# Reading nanobody mutants against a DUF2200 protein

The target is a bacterial protein of the DUF2200 family.

Target sequence: MDRNGRIYDTAFADVYPLYVAKAERKGHTRAEVDTVITWLTGYDDARLADHLAARTSFRDFFAAAELNPRASLVTGVICGVRIEELDDELMQQIRRLDKLVDEVARGRAMSKVLREG

Starting nanobody, numbered sequentially and not by an antibody scheme: EVQLVESGGGLVQPGGSLRLSCAASGFTFSEFYMSWVRQAPGKGLEWIGRIEDDGDENYNPSLKSLVTISRDNSKNTLYLQMNSLRAEDTATYYCATGDFYPHAENAIYWGQGTTVTVSS

Computed backbone of the complex, before any changes:
Amino acid sequence: MDRNGRIYDTAFADVYPLYVAKAERKGHTRAEVDTVITWLTGYDDARLADHLAARTSFRDFFAAAELNPRASLVTGVICGVRIEELDDELMQQIRRLDKLVDEVARGRAMSKVLREG
Amino acid sequence: EVQLVESGGGLVQPGGSLRLSCAASGFTFSEFYMSWVRQAPGKGLEWIGRIEDDGDENYNPSLKSLVTISRDNSKNTLYLQMNSLRAEDTATYYCATGDFYPHAENAIYWGQGTTVTVSS
């Protein structure tokens, strides 16, 4: 645990509504948010729902994930940090999710958000 | 060197209003989410809200009707407008970088704080 590490022990369920709210304020949907979460983590909808109900921490949420092979293509700046320059693997994956949700909220085409080509 | 410098704190009467400013330097202010956090004497940190780089605002629900966060990216300045102040709003107010998360401890950079005292 470090100066920026409190998110690791936070339940994913406490942040998930904030991701959904960000997307919805910009006219996008919970389904789009679920799409980027399941794309990144390898979870299906049932597994995601299980983690939400169990209040799985961010640390355990990403530890159980089978990250998308294209996750490393999620690069750039989010919240003032450049994702590809982060040393901490867990924080890097959290920032990749933050970036994906931001791109959904900004209305980027889903094929581009999912790095399909 | 990164600096966040708050100003505008002081003594204010109950029911009054106050505008705090935070001057930022040493980093690319326009790329950061920014936040305000406060700490009442003897209490823990309380997240007030954040403002995204594009101006989208999020607030602690218990404070939403009392505060407004704004930013001026051309002046590298963050603002907190507070209205209808009560004695319980007495605290040190910190400018900090923001995040998607309402946890005060996630900030990368912090100011030194400015003290607001609400008292008759």

All structures and binding changes here are computed predictions, not experimental observations.

## 1. F32R

Binder Phe32, in CDR1, rests against target Gly80. What happens when F32R puts a long, charged side chain there?

Prediction: The calculation strongly disfavors this mutant, so the starting design remains the incumbent, the best design so far. No reliable bound structure emerges. A flat ring may cover the backbone of a glycine better than a flexible arginine can.

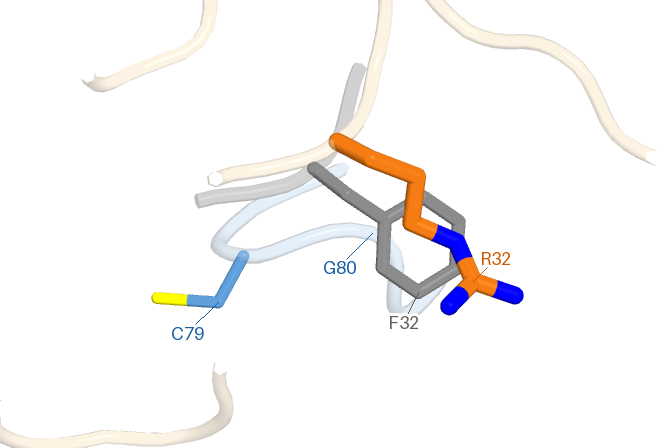
F32R near target Cys79 and Gly80, with the old side chain in gray, the new one in orange and target residues in blue. Only one of the repeated predictions is pictured each time, with dashes for its possible hydrogen bonds; only those that persist from model to model count as bonds in the text.

## 2. P102I

Binder Pro102, in CDR3, has no consistent contact with the target. Does the replacement P102I make a difference?

Prediction: The calculation is essentially indifferent, and the incumbent stays. Ile102 finds no lasting partner either. Elsewhere, binder Glu52 gains a salt bridge to target Arg25, without evident benefit.

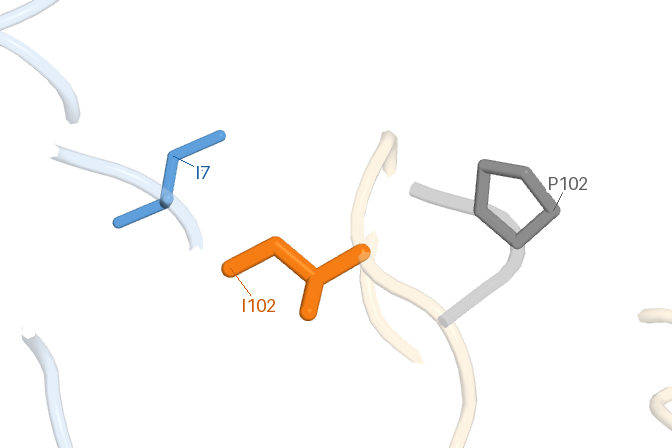
P102I near target Ile7, with the old binder superimposed on the new pose.

## 3. F100K

In CDR3, binder Phe100 lies against target Tyr19 and Lys22. How does F100K, which exchanges the ring for a positively charged chain, compare?

Prediction: It is disfavored by the calculation, and Phe100 is kept. The mutant cannot be placed with confidence. Plausibly, lysine offers less packing surface and is repelled by target Lys22.

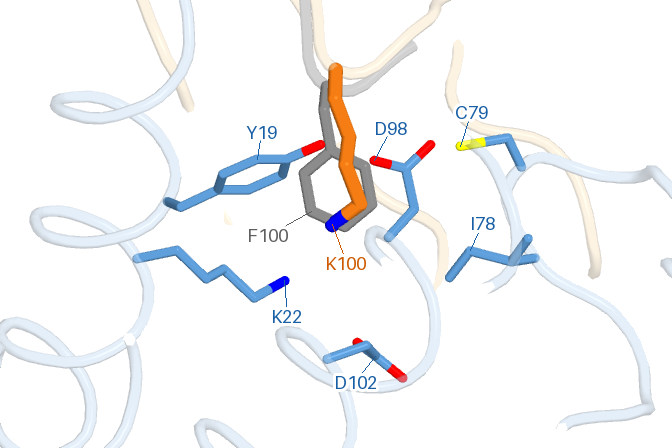
F100K among target Tyr19, Lys22, Ile78, Cys79, Asp98 and Asp102.

## 4. E31M and D56E

Binder Glu31, in CDR1, touches target Val77 and shares a backbone-to-backbone hydrogen bond with Gly80. Binder Asp56, in CDR2, forms salt bridges with target Arg25 and Lys26. What follows when E31M removes one acid and D56E lengthens the other?

Prediction: The pair is strongly disfavored and is dropped. There is no dependable model of the complex, so contacts cannot explain the loss, and neither replacement can be singled out.

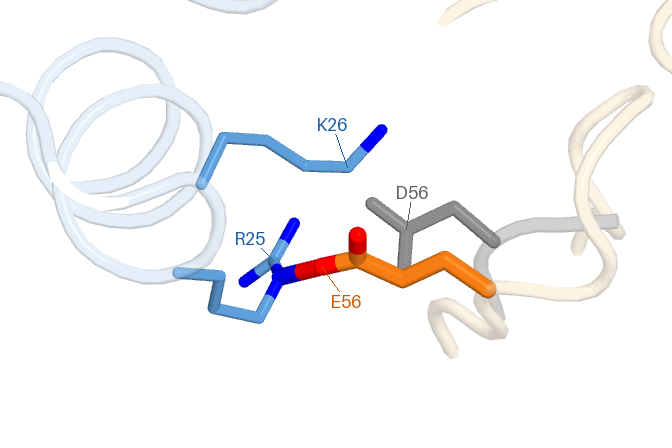
D56E beside target Arg25 and Lys26.

## 5. N58V

Binder Asn58, in CDR2, only grazes target Arg25. What does N58V, a change to a small, branched, nonpolar residue, do?

Prediction: The calculation favors it, and this mutant becomes the incumbent. Val58 still only grazes target Arg25. Binder Glu52 gains a salt bridge to that arginine, but the same bridge appeared with P102I and brought no advantage. The contacts thus leave the gain unexplained; valine might help by steadying the local strand.

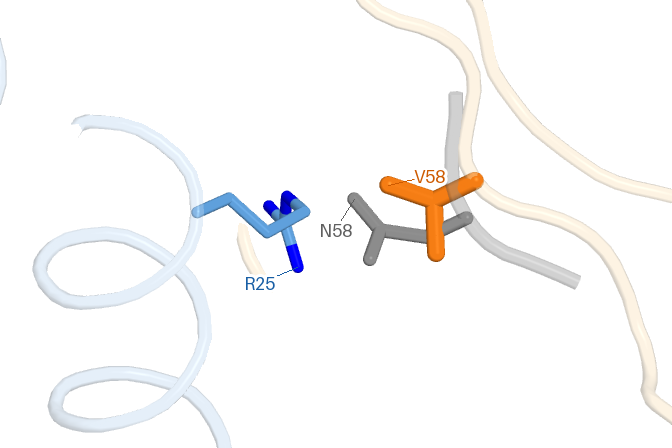
N58V beside target Arg25.

## 6. P102F and N106E

In the incumbent's CDR3, Pro102 brushes target Leu18 and Asn106 brushes target Arg3. How does the design respond when P102F adds a ring and N106E adds an acid?

Prediction: This mutant is favored by the calculation, and both replacements join N58V in the incumbent. Phe102 packs against target Arg3, Arg6 and Ile7. Glu106 contacts both arginines, with a backbone hydrogen bond to Arg3 and a salt bridge to Arg6. Target Arg3 also gains a salt bridge from binder Asp99 and packing from binder Ile108, while binder Tyr101 settles against target Asp98.

Broader coverage of the target's N-terminal region is a likely reason, though the two contributions cannot be separated.

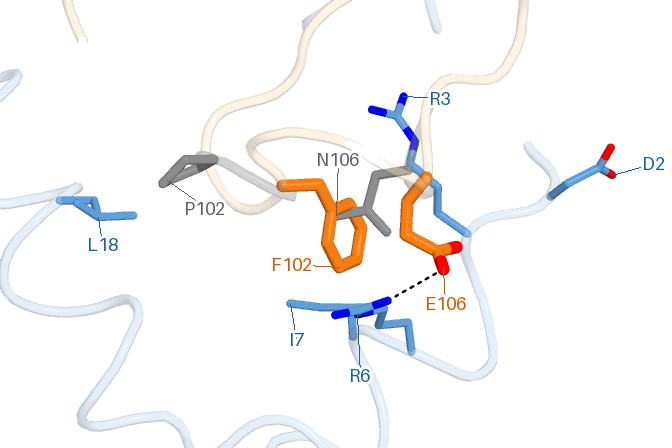
P102F and N106E with target Asp2, Arg3, Arg6, Ile7 and Leu18.

## 7. I108E

Binder Ile108, in CDR3, leans on target Arg3. What is the effect of placing a negative charge there with I108E?

Prediction: The calculation rates the two about equally, so the incumbent keeps Ile108. Glu108 preserves the packing and adds a salt bridge to target Arg3. The attraction may do no more than repay the cost of stripping water from the two charges.

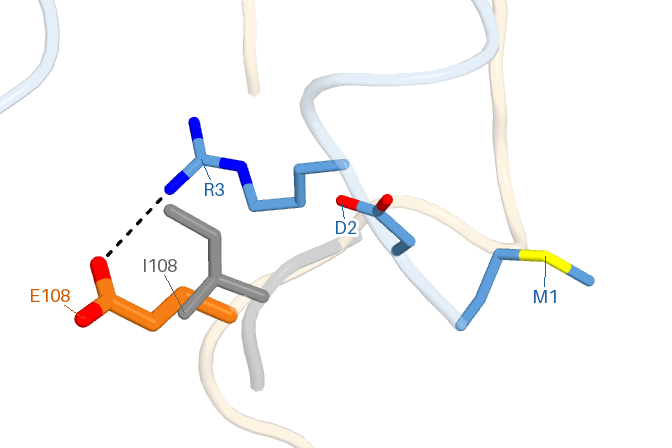
I108E near target Met1, Asp2 and Arg3.

## 8. E57T and I108E

Binder Glu57, in CDR2, has no stable target partner, while binder Ile108 contacts target Arg3. What if E57T accompanies I108E?

Prediction: Together they are heavily disfavored, and neither is carried forward. No trustworthy pose is available to show why. Because I108E alone was neutral, the loss points to E57T in this particular background or to the combination. Threonine is not tested on its own here.

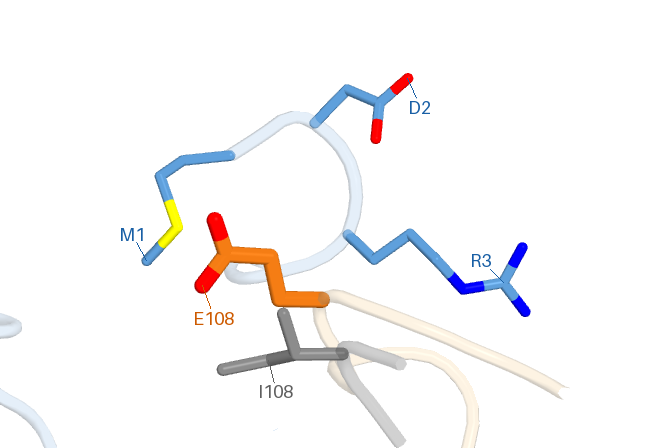
The I108E replacement of this pair, near target Met1, Asp2 and Arg3.

## 9. I108P

Binder Ile108 still rests on target Arg3. How does proline fare in its place, as I108P?

Prediction: The calculation disfavors it by a wide margin, and Ile108 stays. The bound arrangement becomes uncertain. Since glutamate alone was tolerated here, the trouble probably lies in the backbone: proline restricts its geometry and removes an amide hydrogen, which could distort the base of CDR3.

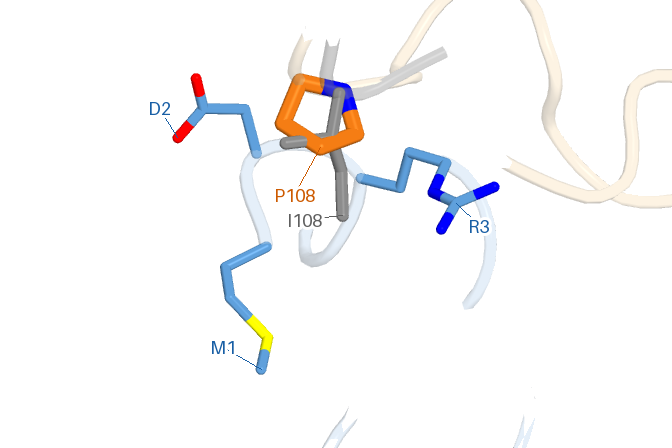
I108P near target Met1, Asp2 and Arg3, with the mutant overlaid on the earlier design's pose.

## 10. E31Y and F100S

Binder Glu31 meets target Val77 and Gly80, and binder Phe100 meets target Tyr19 and Lys22. What results when E31Y adds a ring to CDR1 and F100S takes one from CDR3?

Prediction: The mutant is strongly disfavored, leaving the incumbent unchanged. Tyr31 retains the packing and backbone hydrogen bond of Glu31. Ser100, however, makes only glancing contact with target Cys79, Arg95 and Asp98, and binder Tyr101 stops packing against Asp98. Losing the Phe100 ring looks the likelier cause, although the pair does not isolate it.

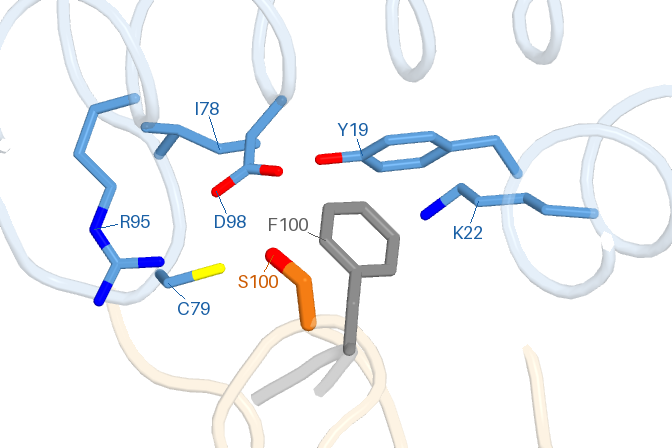
F100S among target Tyr19, Lys22, Ile78, Cys79, Arg95 and Asp98.

## 11. E57T and E106N

Binder Glu57 makes no steady contact, whereas binder Glu106 packs against target Arg3 and Arg6, with a backbone hydrogen bond to the first and a salt bridge to the second. What happens when E57T and E106N remove both acids?

Prediction: The calculation strongly favors this mutant. It becomes the incumbent, carrying Thr57, Val58 and Phe102, with position 106 back to asparagine.

Thr57 just reaches target Arg25, and Asn106 lightly touches target Met1, Asp2 and Arg6. Binder Phe102 gains packing against target Thr10, but binder Asp99 loses its salt bridges to target Arg3 and Arg95. These contacts do not readily explain so large a gain. One possibility is less repulsion within the binder's acid-rich loops, and neither replacement can take sole credit.

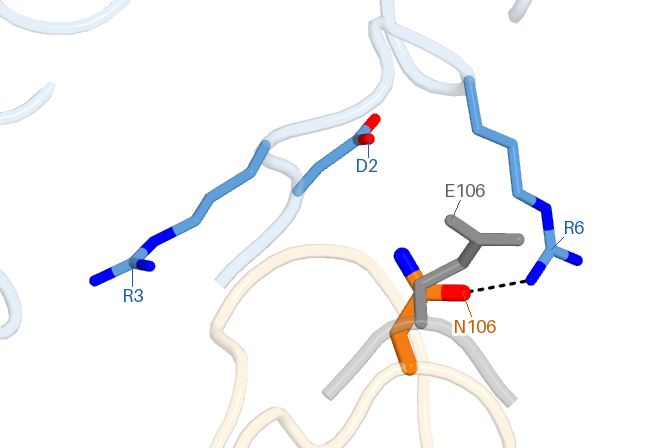
E106N near target Asp2, Arg3 and Arg6.

## 12. D56F

Binder Asp56 now forms a salt bridge with target Arg25 and lies against Lys26. How does an aromatic ring, introduced by D56F, suit this site?

Prediction: It is sharply disfavored by the calculation, and Asp56 is retained. Phe56 packs against target Arg25, but the salt bridge and the Lys26 contact disappear. Binder Glu52 also loses its bridge to target Lys22. New contacts from binder Asp99 to target Arg95 and from binder Tyr101 to target Tyr19 do not compensate. This basic patch appears to prefer a short acid.

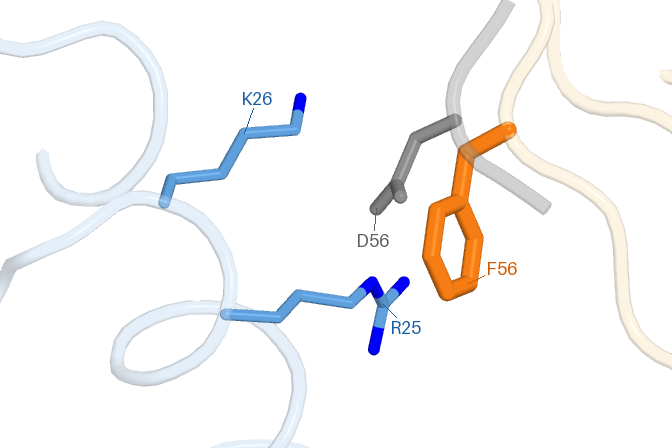
D56F beside target Arg25 and Lys26.

## 13. F100Y

In the incumbent, Phe100 nestles among target Val15, Leu18, Tyr19 and Lys22. What does the single hydroxyl added by F100Y change?

Prediction: The calculation strongly disfavors the replacement, so phenylalanine remains. Tyr100 keeps target Tyr19 and Lys22 and reaches Asp98, but gives up Val15 and Leu18. Binder Phe102 also loses target Thr10. Accommodating the hydroxyl may pull the ring off its nonpolar partners. A preference for a wholly nonpolar ring would fit the lysine and serine mutants too.

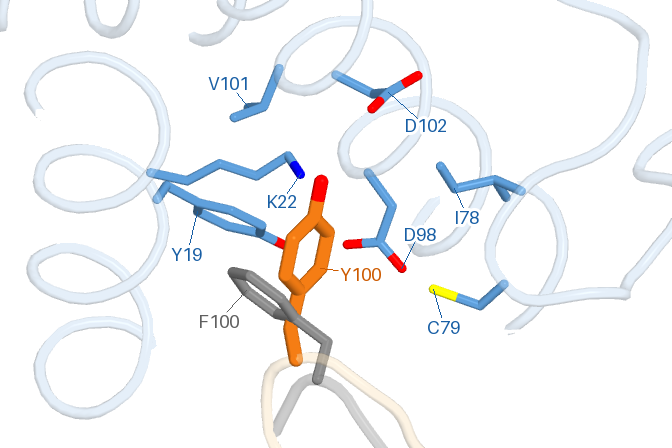
F100Y among target Tyr19, Lys22, Ile78, Cys79, Asp98, Val101 and Asp102.

## 14. E31D and Y33V

In CDR1, Glu31 contacts target Val77 and Gly80, while Tyr33 hydrogen-bonds to target Lys22 and packs against Cys79. What comes of shortening both with E31D and Y33V?

Prediction: This pair is greatly disfavored and is set aside. Asp31 scarcely reaches target Gly80, and Val33 only skims target Cys79. The nanobody shifts, and its Phe100 loses target Leu18 and Tyr19. The longer side chains may help position CDR3, though their separate roles are unresolved.

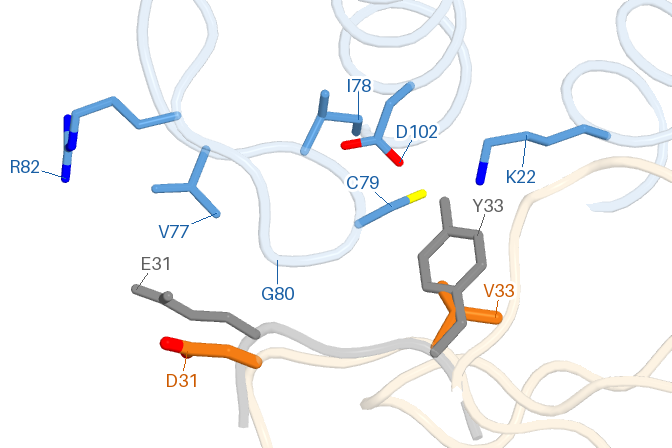
E31D and Y33V with target Lys22, Val77, Ile78, Cys79, Gly80, Arg82 and Asp102.

## 15. E31R and Y101H

Binder Tyr101, in CDR3, packs against target Ile7, Val15, Arg95 and Asp98, and hydrogen-bonds to the last two. Binder Glu31 sits on target Val77 and Gly80. How do E31R and Y101H fare together?

Prediction: The incumbent holds, as the calculation strongly disfavors the mutant. Arg31 keeps the old contacts but brings its positive charge near target Arg82. His101 touches target Ile7, Val15 and Tyr19 and still hydrogen-bonds to Asp98, yet loses Arg95. Charge repulsion, the smaller ring or both could be responsible.

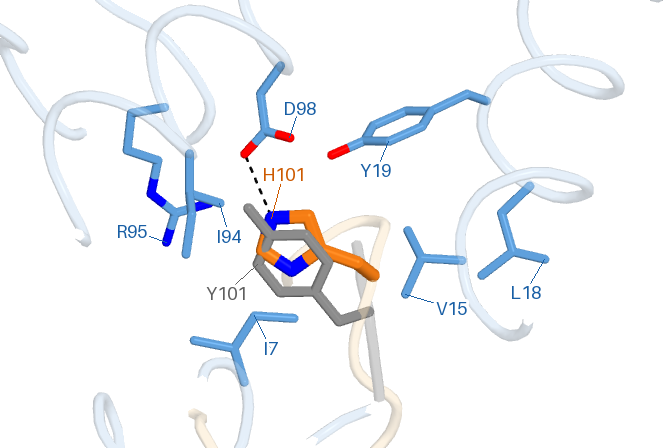
Y101H among target Ile7, Val15, Leu18, Tyr19, Ile94, Arg95 and Asp98.

## 16. E105P

Binder Glu105, in CDR3, forms a salt bridge with target Arg6. What does E105P do to the design?

Prediction: It is heavily disfavored by the calculation, and Glu105 stays. No convincing complex is obtained. Proline cannot make the salt bridge and may also reshape the loop, and either effect could account for the result.

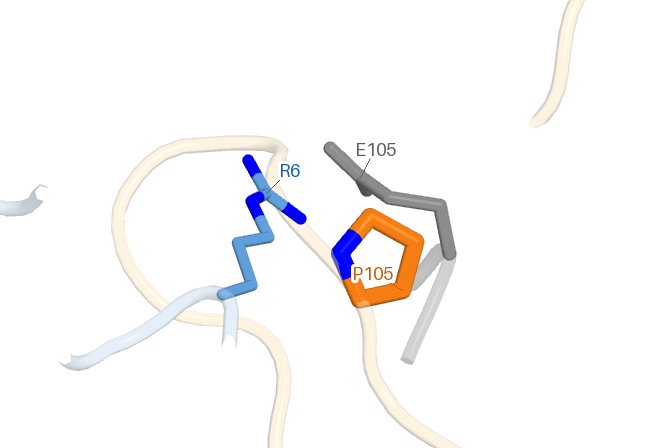
E105P beside target Arg6, with the mutant overlaid on the earlier design's pose.

## 17. Y101E and N106E

Binder Tyr101 spans target Ile7, Val15, Arg95 and Asp98, while binder Asn106 grazes target Met1, Asp2 and Arg6. What happens when Y101E and N106E make both positions acidic?

Prediction: The calculation disfavors the pair by a large margin, and neither is adopted. The pose is too uncertain to assign contacts. Glu106 was part of a favored mutant earlier, so suspicion falls more on Y101E, which removes a ring and could put an acid beside target Asp98. That replacement is not tested alone, however.

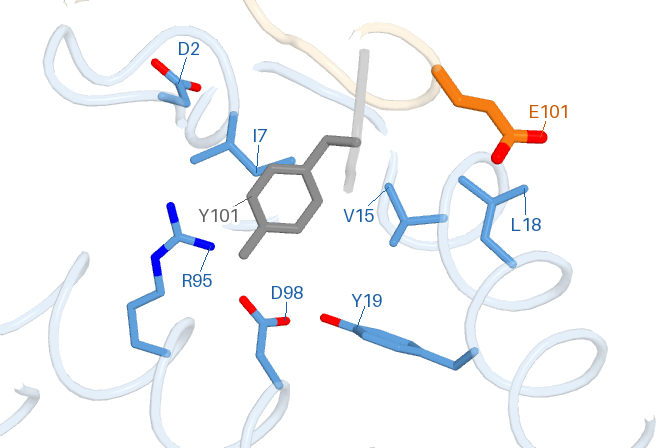
Y101E near target Ile7, Val15, Tyr19, Arg95 and Asp98, with the mutant overlaid on the earlier design's pose.

## The best design and what the target wants

The best design overall is mutant 11. It differs from the start by E57T, N58V and P102F, and is strongly favored over it by the calculation, with a confidently modelled interface.

Final nanobody: EVQLVESGGGLVQPGGSLRLSCAASGFTFSEFYMSWVRQAPGKGLEWIGRIEDDGDTVYNPSLKSLVTISRDNSKNTLYLQMNSLRAEDTATYYCATGDFYFHAENAIYWGQGTTVTVSS

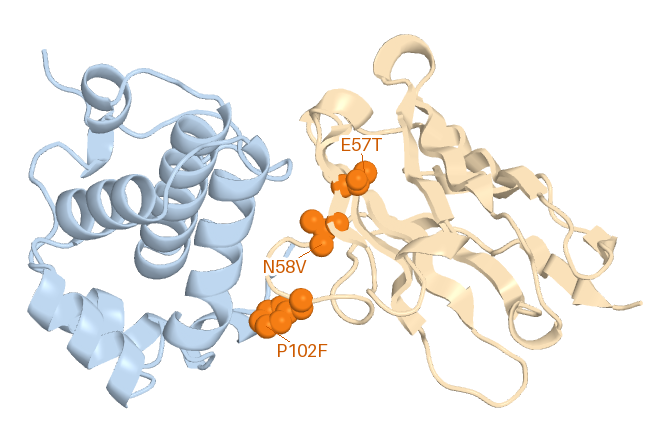
The final complex, with the target in pale blue, the binder in pale orange and side chains that differ from the start as orange spheres.

The predictions favor an aromatic core in CDR3. Binder position 100 suits phenylalanine, set against target Val15, Leu18, Tyr19 and Lys22; even tyrosine is strongly disfavored. Position 101 appears to suit tyrosine, which combines packing against target Ile7 and Val15 with hydrogen bonds to Arg95 and Asp98. Binder Phe102 extends this surface to target Asp2, Arg6, Ile7 and Thr10, although its contribution is never isolated.

Around that core, the favored design sets acids against the target's basic residues. Binder Glu52, Asp53, Asp54 and Asp56 face the patch formed by target Lys22, Arg25, Lys26 and Arg106, and binder Glu105 pairs with target Arg6. In CDR1, Glu31 and the rings of Phe32 and Tyr33 cover the target loop at Val77, Cys79 and Gly80. At the fringe, binder positions 57, 58 and 106 carry small, uncharged residues.

The predictions argue against shrinking or charging the contacting aromatics, putting a ring at binder position 56, or placing proline at 105 or 108. They also do not reward every added salt bridge: the one from binder Glu108 brings no gain, and the best design gives up bridges that its predecessor made.